Nanobody substitutions against a bacterial carboxypeptidase regulatory-like domain-containing protein

Target sequence: MTRKPHIISGHVHEPNGRPAVGARIYFLAAPVAVADMALVTDQHGQFTLPAPASGTYQLGCTADGFAPATVTVDVAEEDARVEIELRR

Starting nanobody: QVQLVESGGGLVQPGGSLRLSCAASGFTSDKVIMNWYRQVPGQGLEWVTSIESDGFPTYADSVKGRFTVSRDNPKSTVSLQMNSLKPEDTGVYYCMALEFGLSLEEHWGQGTQVTVSS

Co-folded model of the target and the binder:
């Protein structure tokens, strides 16, 4: 039994590689109930989400100027990291 | 079964305005992001705007300042007000619903034609 939940950490970037600042990240699907709120990426395009259970998560990302993105993240025994590239 | 029906397309002169509507039914979740896409002649499908369940909108750069998306959750409708229309806005406009919560599903309407020409 872990002492704390796993973490999904990630980086959102624009097609040119620049960080996507102020992008909204939210859970689309999760193996258990999760908070129904959006997080906002920091000045480096980074975000952190709690992953309270092992399983498959689906994340959504929206940002002004870019089409919505979705990604699938599998969380098993360790924290997960994901890269999200926005597209116009 | 989910159904999306677009309406409000037509022929308009450059500089004119149109208001599109998307009537939605059949969702099993209240967690829906509504989107407008357009198929421009000679090009692929292009994202135009999205509006989240809480009403937060995002826009493609090419339409920002000219287009306004809104939603009326009690009526299950999404509207797209298009002002200052240009010939390059010509295309078939599709409503797309990204429904989530239980599972992640995309639902597409059949589209409405917008033609901007003198």
């Amino acid at each position: 039994m872990t002492r704390k939940p796993h973490i999904i950490s990630g980086h959102v970037h624009e097609p040119n590689g620049r960080p996507a600042v102020g992008a909204r990240i939210y859970f689309l699907a999760a193996p258990v109930a999760v908070a129904d709120m959006a997080l906002v990426t920091d000045q480096h395009g980074q975000f952190t989400l709690p992953a309270p259970a092992s399983g498959t998560y689906q994340l959504g990302c929206t940002a002004d100027g870019f089409a919505p993105a979705t990604v699938t993240v599998d969380v098993a025994e360790e924290d997960a990291r994901v890269e999200i590239e926005l597209r116009r | 079964q989910v159904q999306l029906v677009e309406s409000g397309g037509g022929l308009v002169q450059p500089g004119g305005s149109l208001r599109l509507s998307c009537a939605a039914s059949g969702f099993t979740s209240d967690k829906v992001i509504m989107n407008w896409y357009r198929q421009v002649p000679g090009q692929g499908l292009e994202w135009v705007t999205s509006i989240e369940s809480d009403g937060f909108p995002t826009y493609a750069d090419s339409v920002k300042g000219r287009f306004t998306v809104s939603r009326d959750n009690p009526k299950s409708t999404v509207s797209l007000q298009m002002n200052s229309l240009k010939p390059e806005d010509t295309g078939v406009y599709y409503c797309m619903a990204l429904e989530f919560g239980l599972s992640l599903e995309e639902h597409w309407g059949q589209g409405t034609q917008v033609t901007v020409s003198s």

The site spanned the target's strands around Arg24, Tyr26, Leu28, Gln58 and Thr62, together with its loop from Asp64 to Pro68. The nanobody met the strands with all three CDRs and the loop with CDR2 and framework residues, including Trp47 and Lys64. Residues are numbered sequentially along each chain, not by an antibody scheme. All structures and binding effects were computed, and none was measured. Each variant was built on and compared with the working design, the best one up to that point.

Variant 1. Leucine in place of Phe100, in CDR3, gave a large predicted loss. The phenyl ring had rested against the target's Leu28, and the variant could not be placed reliably on the target. Leucine is also hydrophobic, so the ring's size or flat shape probably mattered.

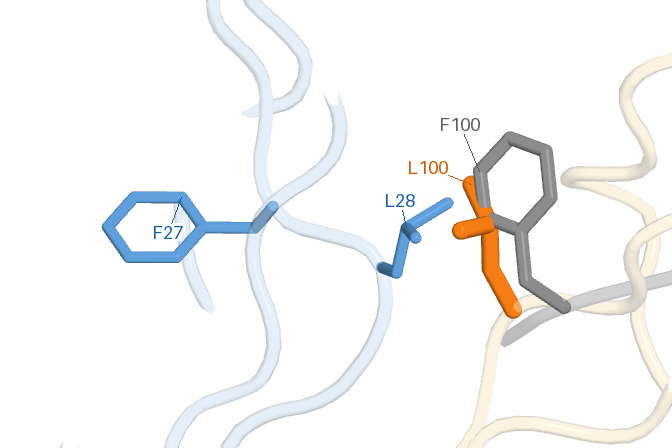
Leucine in place of Phe100 near the target's Phe27 and Leu28, with the old side chain gray, the new one orange and target residues blue. The close-ups each come from a single predicted structure, whose polar contacts are dashed; only those that persist from model to model count as bonds in the text.

Variant 2. Aspartate in place of Tyr59, in CDR2, ranked worse. The backbone hydrogen bonds to the target's Asp64 and Gly65 survived, but the new carboxylate sat close to that of Asp64, suggesting repulsion. The binder's Leu104 also lost its packing against the target's Gln58.

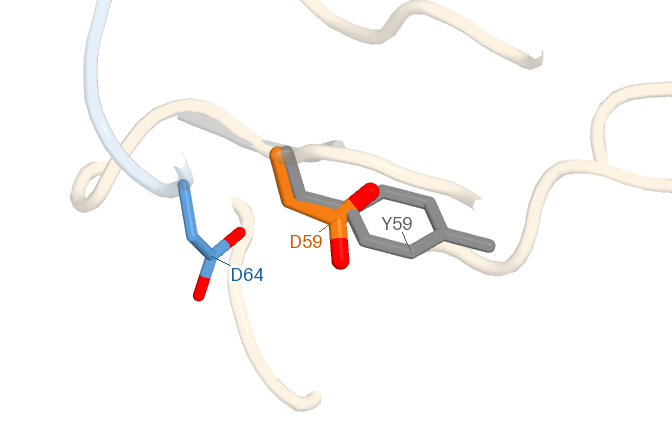
Aspartate in place of Tyr59, with the target's Asp64.

Variant 3. With histidine in place of Lys31 in CDR1 and tryptophan in place of Glu52 in CDR2, the predicted effect was strongly negative. Lys31 had only grazed the target's Asp36, whereas Glu52 had formed a salt bridge with its Arg24 and a hydrogen bond to its Thr62. No dependable binding mode emerged. Exchanging that carboxylate for a bulky ring was a plausible cause, though the substitutions were not separated.

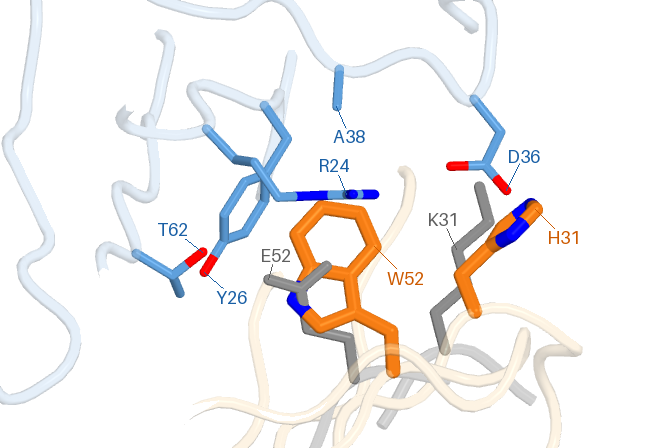
Tryptophan in place of Glu52 and histidine in place of Lys31, with the target's Arg24, Tyr26, Asp36, Ala38 and Thr62.

Variant 4. Leucine in place of Tyr59 and isoleucine in place of CDR3's Leu104 together ranked far worse. Tyr59 had bonded to the target loop through its backbone, and Leu104 had lain against the target's Leu28 and Gln58. Both replacements could in principle keep such contacts, so the old interface did not explain why the modelled complex became uncertain.

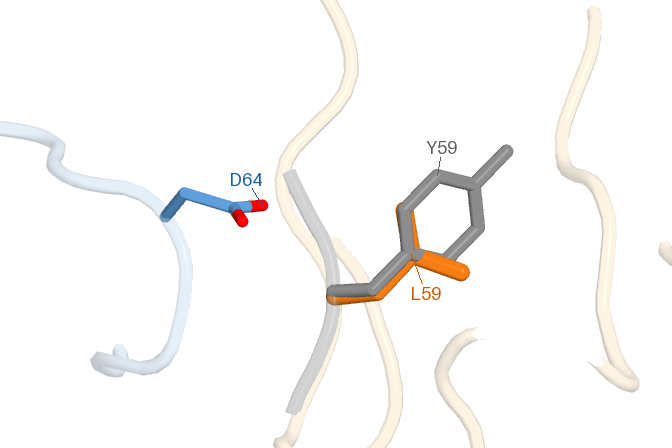
Leucine in place of Tyr59, with the target's Asp64.

Variant 5. Proline in place of CDR2's Thr58, with methionine in place of Leu104, was expected to hurt badly. Thr58 had packed against the target's Ala63 and Asp64, and the variant found no settled position. Proline may have distorted the backbone beside Tyr59, but methionine's flexible chain at the target's Leu28 could also have contributed.

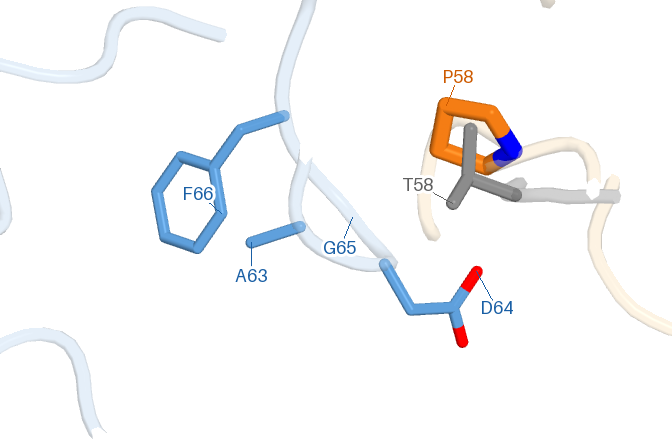
Proline in place of Thr58, with the target's Ala63, Asp64, Gly65 and Phe66.

Variant 6. Isoleucine in place of Leu98, in CDR3, ranked much worse. Leu98 had made only glancing contact with the target's Thr70, too little to explain why the variant lacked a reliable fit. Branching closer to the backbone may have altered the shape of CDR3.

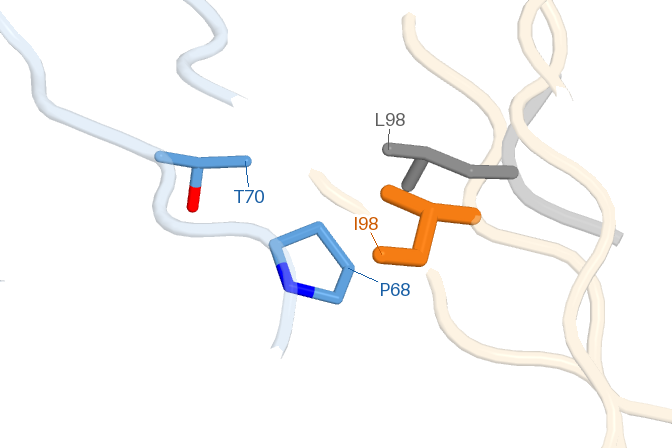
Isoleucine in place of Leu98, with the target's Pro68 and Thr70.

Variant 7. Aspartate in place of Ser50, in CDR2, brought a large predicted loss. The small serine had just reached the target's Pro68, and the variant's placement was uncertain. There may have been little room for a larger side chain there, least of all a charged one facing nonpolar proline.

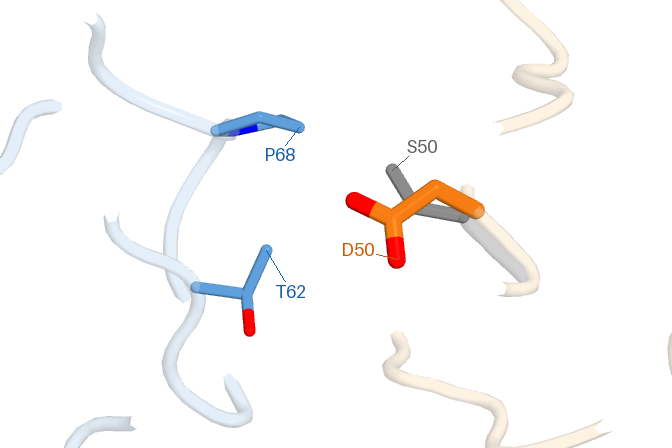
Aspartate in place of Ser50, laid onto the earlier design's pose, with the target's Thr62 and Pro68.

Variant 8. For leucine in place of Glu52 and isoleucine in place of Thr58, the predicted effect was negative. No trustworthy complex was obtained. Leucine could not reproduce the polar bonds to the target's Arg24 and Thr62, and isoleucine added bulk where threonine had met its Ala63 and Asp64. Either could have been responsible.

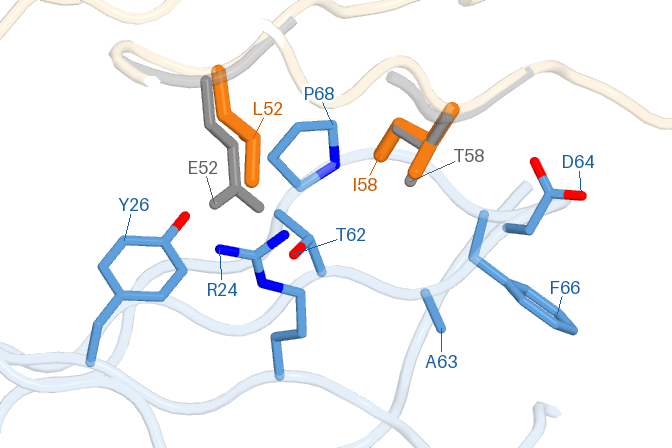
Isoleucine in place of Thr58 and leucine in place of Glu52, with the target's Arg24, Tyr26, Thr62, Ala63, Asp64, Phe66 and Pro68.

Variant 9. Threonine in place of Ile33 in CDR1, with leucine in place of Phe56 in CDR2, ranked worse. Leucine still leaned on the target's Arg24, but the smaller, more polar threonine kept little of isoleucine's packing against its Tyr26. That loss may have outweighed the new contacts between the binder's Phe100 and the target's Phe27, Ala29 and Val34.

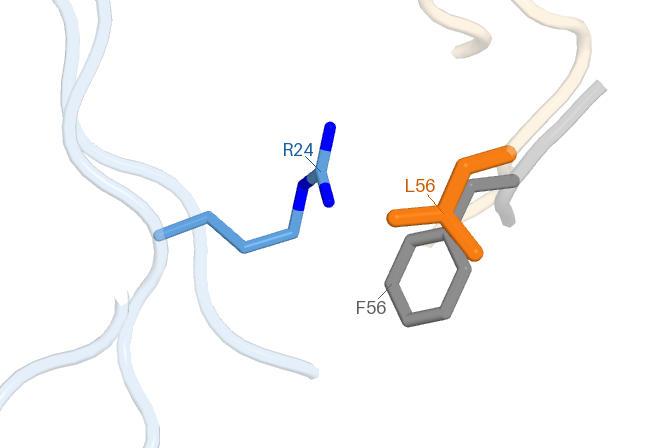
Leucine in place of Phe56, with the target's Arg24.

Variant 10. Asparagine in place of Thr58 and lysine in place of CDR3's Glu106 were expected to hurt considerably. Thr58 had sat against the target's Ala63 and Asp64, while Glu106 had no consistent partner. The variant could not be positioned with confidence, and a poor fit of the amide could not be distinguished from an indirect effect of the charge reversal.

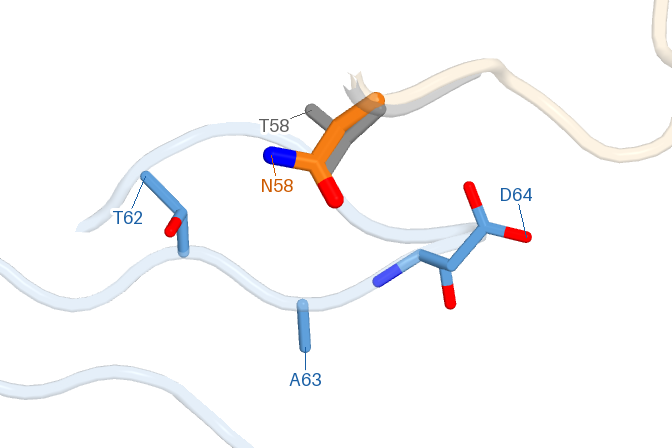
Asparagine in place of Thr58, laid onto the earlier design's pose, with the target's Thr62, Ala63 and Asp64.

Variant 11. Asparagine in place of Lys31, with glutamate in place of CDR2's Asp54, gave a predicted loss. Residue 31 still brushed the target's Asp36. Glutamate kept aspartate's charge but lost its salt bridge to the target's Arg24, although the binder's Glu52 gained packing there. The extra methylene probably carried the carboxylate out of position.

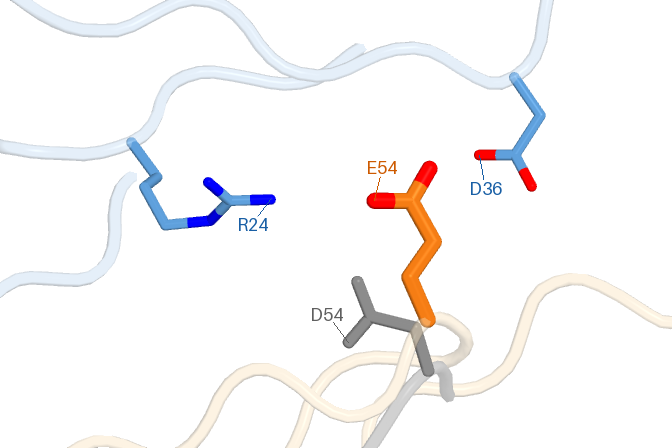
Glutamate in place of Asp54, with the target's Arg24 and Asp36.

Variant 12. Threonine in place of Pro57, in CDR2, ranked better and became the working design. Both residues made only marginal contact with the target's Asp64, so the contacts did not account for the improvement. Removing proline's ring may have let the CDR2 backbone settle more comfortably.

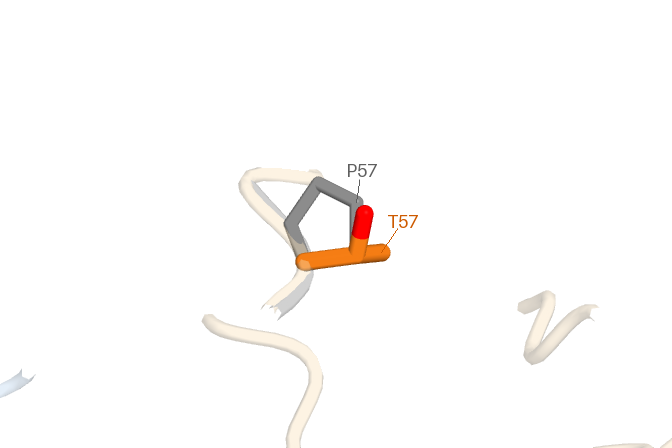
Threonine in place of Pro57, with no target residue close enough to be drawn.

Variant 13. Isoleucine in place of Val32 in CDR1 and arginine in place of Leu102 in CDR3 left the ranking about level, and neither was kept. Residue 32 had no lasting target contact in either form, and arginine gave up only a faint touch on the target's Ala29.

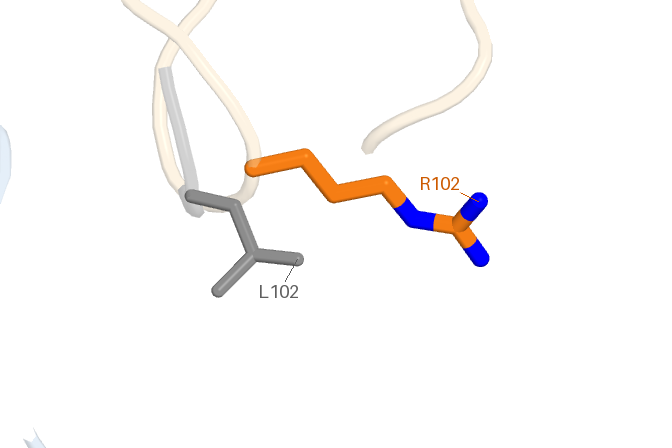
Arginine in place of Leu102, with no target residue close enough to be drawn.

Variant 14. Threonine in place of Val32 and phenylalanine in place of Leu104 produced a predicted gain, and both entered the working design. Residue 32 still made no consistent target contact. Phenylalanine packed against the target's Leu28 and Gln58 as leucine had, and its broader face may have covered them better, though an indirect contribution from threonine remained possible.

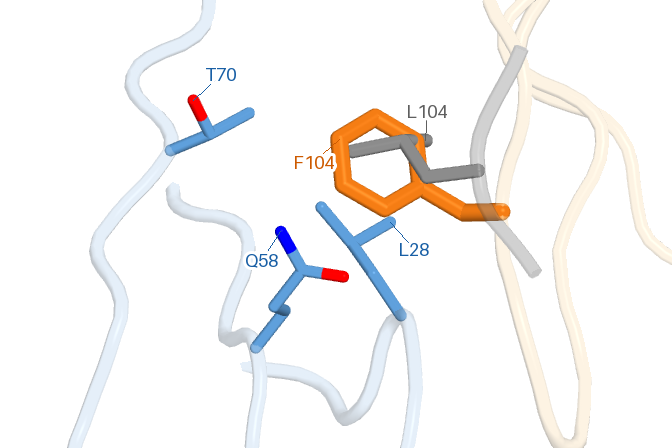
Phenylalanine in place of Leu104, with the target's Leu28, Gln58 and Thr70.

Variant 15. Lysine in place of Ser103, in CDR3, had an essentially neutral predicted effect and was not retained. Both residues skimmed the target's Leu28 and Ala29, which offered the added charge no partner.

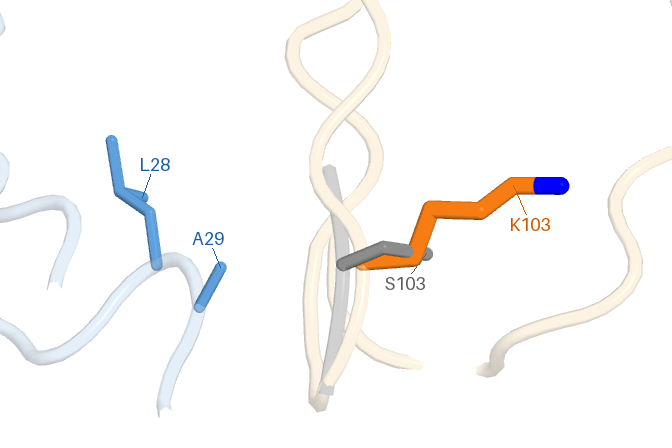
Lysine in place of Ser103, with the target's Leu28 and Ala29.

Variant 16. Asparagine in place of Asp54, with histidine in place of Phe104, ranked far worse. The neutral amide lost the salt bridge and scarcely reached the target's Arg24. Histidine kept the packing against the target's Leu28 and Gln58, and a hydrogen bond involving the backbone formed with Gln58. The missing salt bridge was a likely cost, as in variant 11, but a more polar ring beside Leu28 may have added to it.

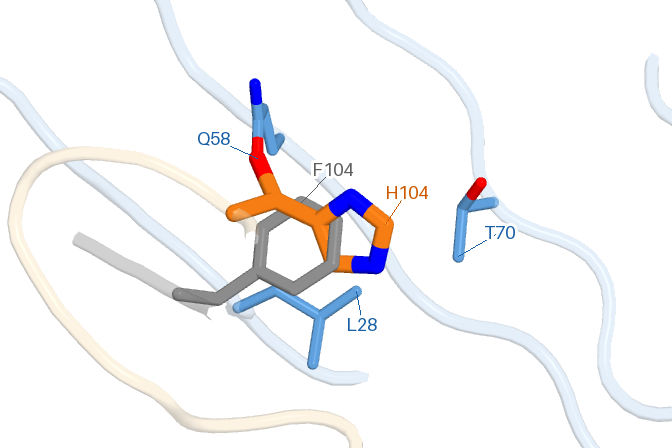
Histidine in place of Phe104, with the target's Leu28, Gln58 and Thr70.

Variant 17. Leucine in place of Ser50 and valine in place of CDR3's Gly101 had a strongly negative predicted effect. Ser50 had lightly contacted the target's Pro68, and Gly101 had shared a backbone hydrogen bond with its Leu28. The variant had no well-defined binding mode. Leucine may have crowded the interface, or valine may have disfavored the backbone shape that glycine allowed.

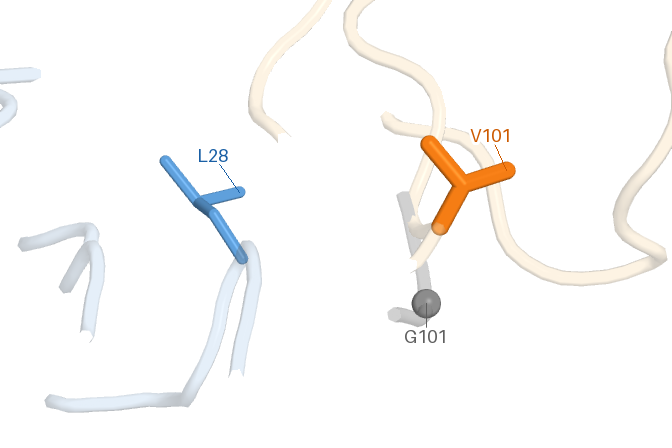
Valine in place of Gly101, with the target's Leu28.

Variant 18. Isoleucine in place of Phe56 and serine in place of Thr58 were expected to help, and both joined the working design. Isoleucine preserved the packing on the target's Arg24, while serine touched its Ala63 and Asp64 more lightly than threonine had. The binder's Glu52 gained packing against the target's Thr62, and its Leu98 against Pro68. The smaller pair may have allowed a closer approach, but neither substitution could be credited alone.

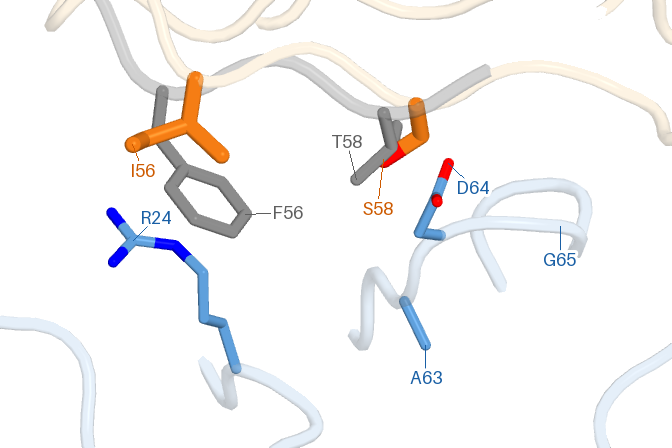
Serine in place of Thr58 and isoleucine in place of Phe56, with the target's Arg24, Ala63, Asp64 and Gly65.

Variant 19. Arginine in place of Leu102, this time alone, ranked about the same and was not adopted. Neither side chain held a stable target contact, consistent with a tolerant position.

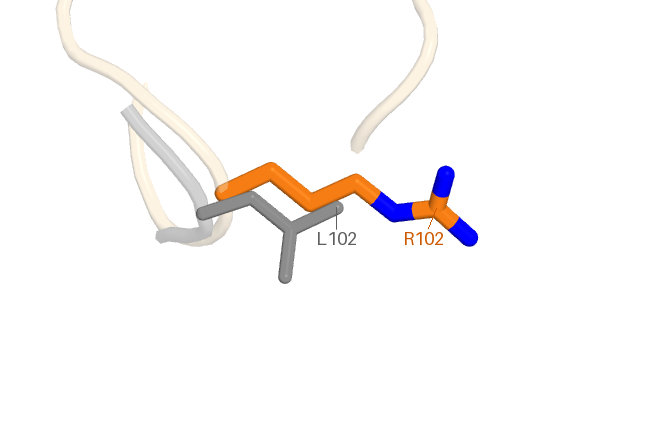
Arginine in place of Leu102, with no target residue near enough to show.

The best design overall was variant 18, which carried Thr32, Ile56, Thr57, Ser58 and Phe104. It ranked far better than the starting nanobody, and its interface was predicted with confidence.

Final nanobody: QVQLVESGGGLVQPGGSLRLSCAASGFTSDKTIMNWYRQVPGQGLEWVTSIESDGITSYADSVKGRFTVSRDNPKSTVSLQMNSLKPEDTGVYYCMALEFGLSFEEHWGQGTQVTVSS

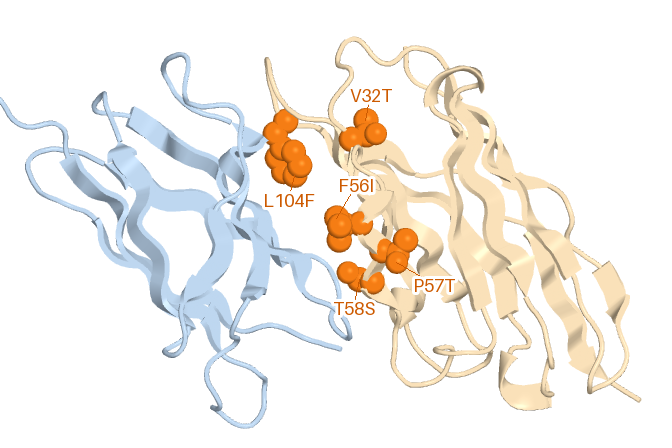
The whole final complex, with the target pale blue, the binder pale orange and the side chains that differ from the start as orange spheres.

The predictions favored a binder that surrounded the target's Arg24 with two carboxylates, Glu52 and the short Asp54, and a hydrophobic side chain at position 56. In the final model, Glu52 also hydrogen-bonded to the target's Tyr26 and Thr62. On the strands, hydrophobic cover was favored: the binder's Ile33 and Phe100 on Tyr26, and the rings of Phe100 and Phe104 on Leu28, with the latter extending to Gln58 and Thr70.

The target loop was held by the binder's Trp47 along Gly65 to Pro68, Leu98 on Pro68, and the Tyr59 backbone at Asp64 and Gly65. The binder's Lys31, Asp61 and Lys64 formed modelled salt bridges with the target's Asp36, Arg88 and Asp64, respectively. Small residues at binder positions 50, 58 and 101 and threonine over proline at 57 were preferred, while 102 and 103 tolerated a positive charge.

The predictions argued against an acid at binder position 50 or 59, leucine at 100 and isoleucine at 98. They also disfavored removing either acid at Arg24 or lengthening Asp54, although that evidence, like that for positions 33, 56, 58, 101 and 104, came only from paired substitutions.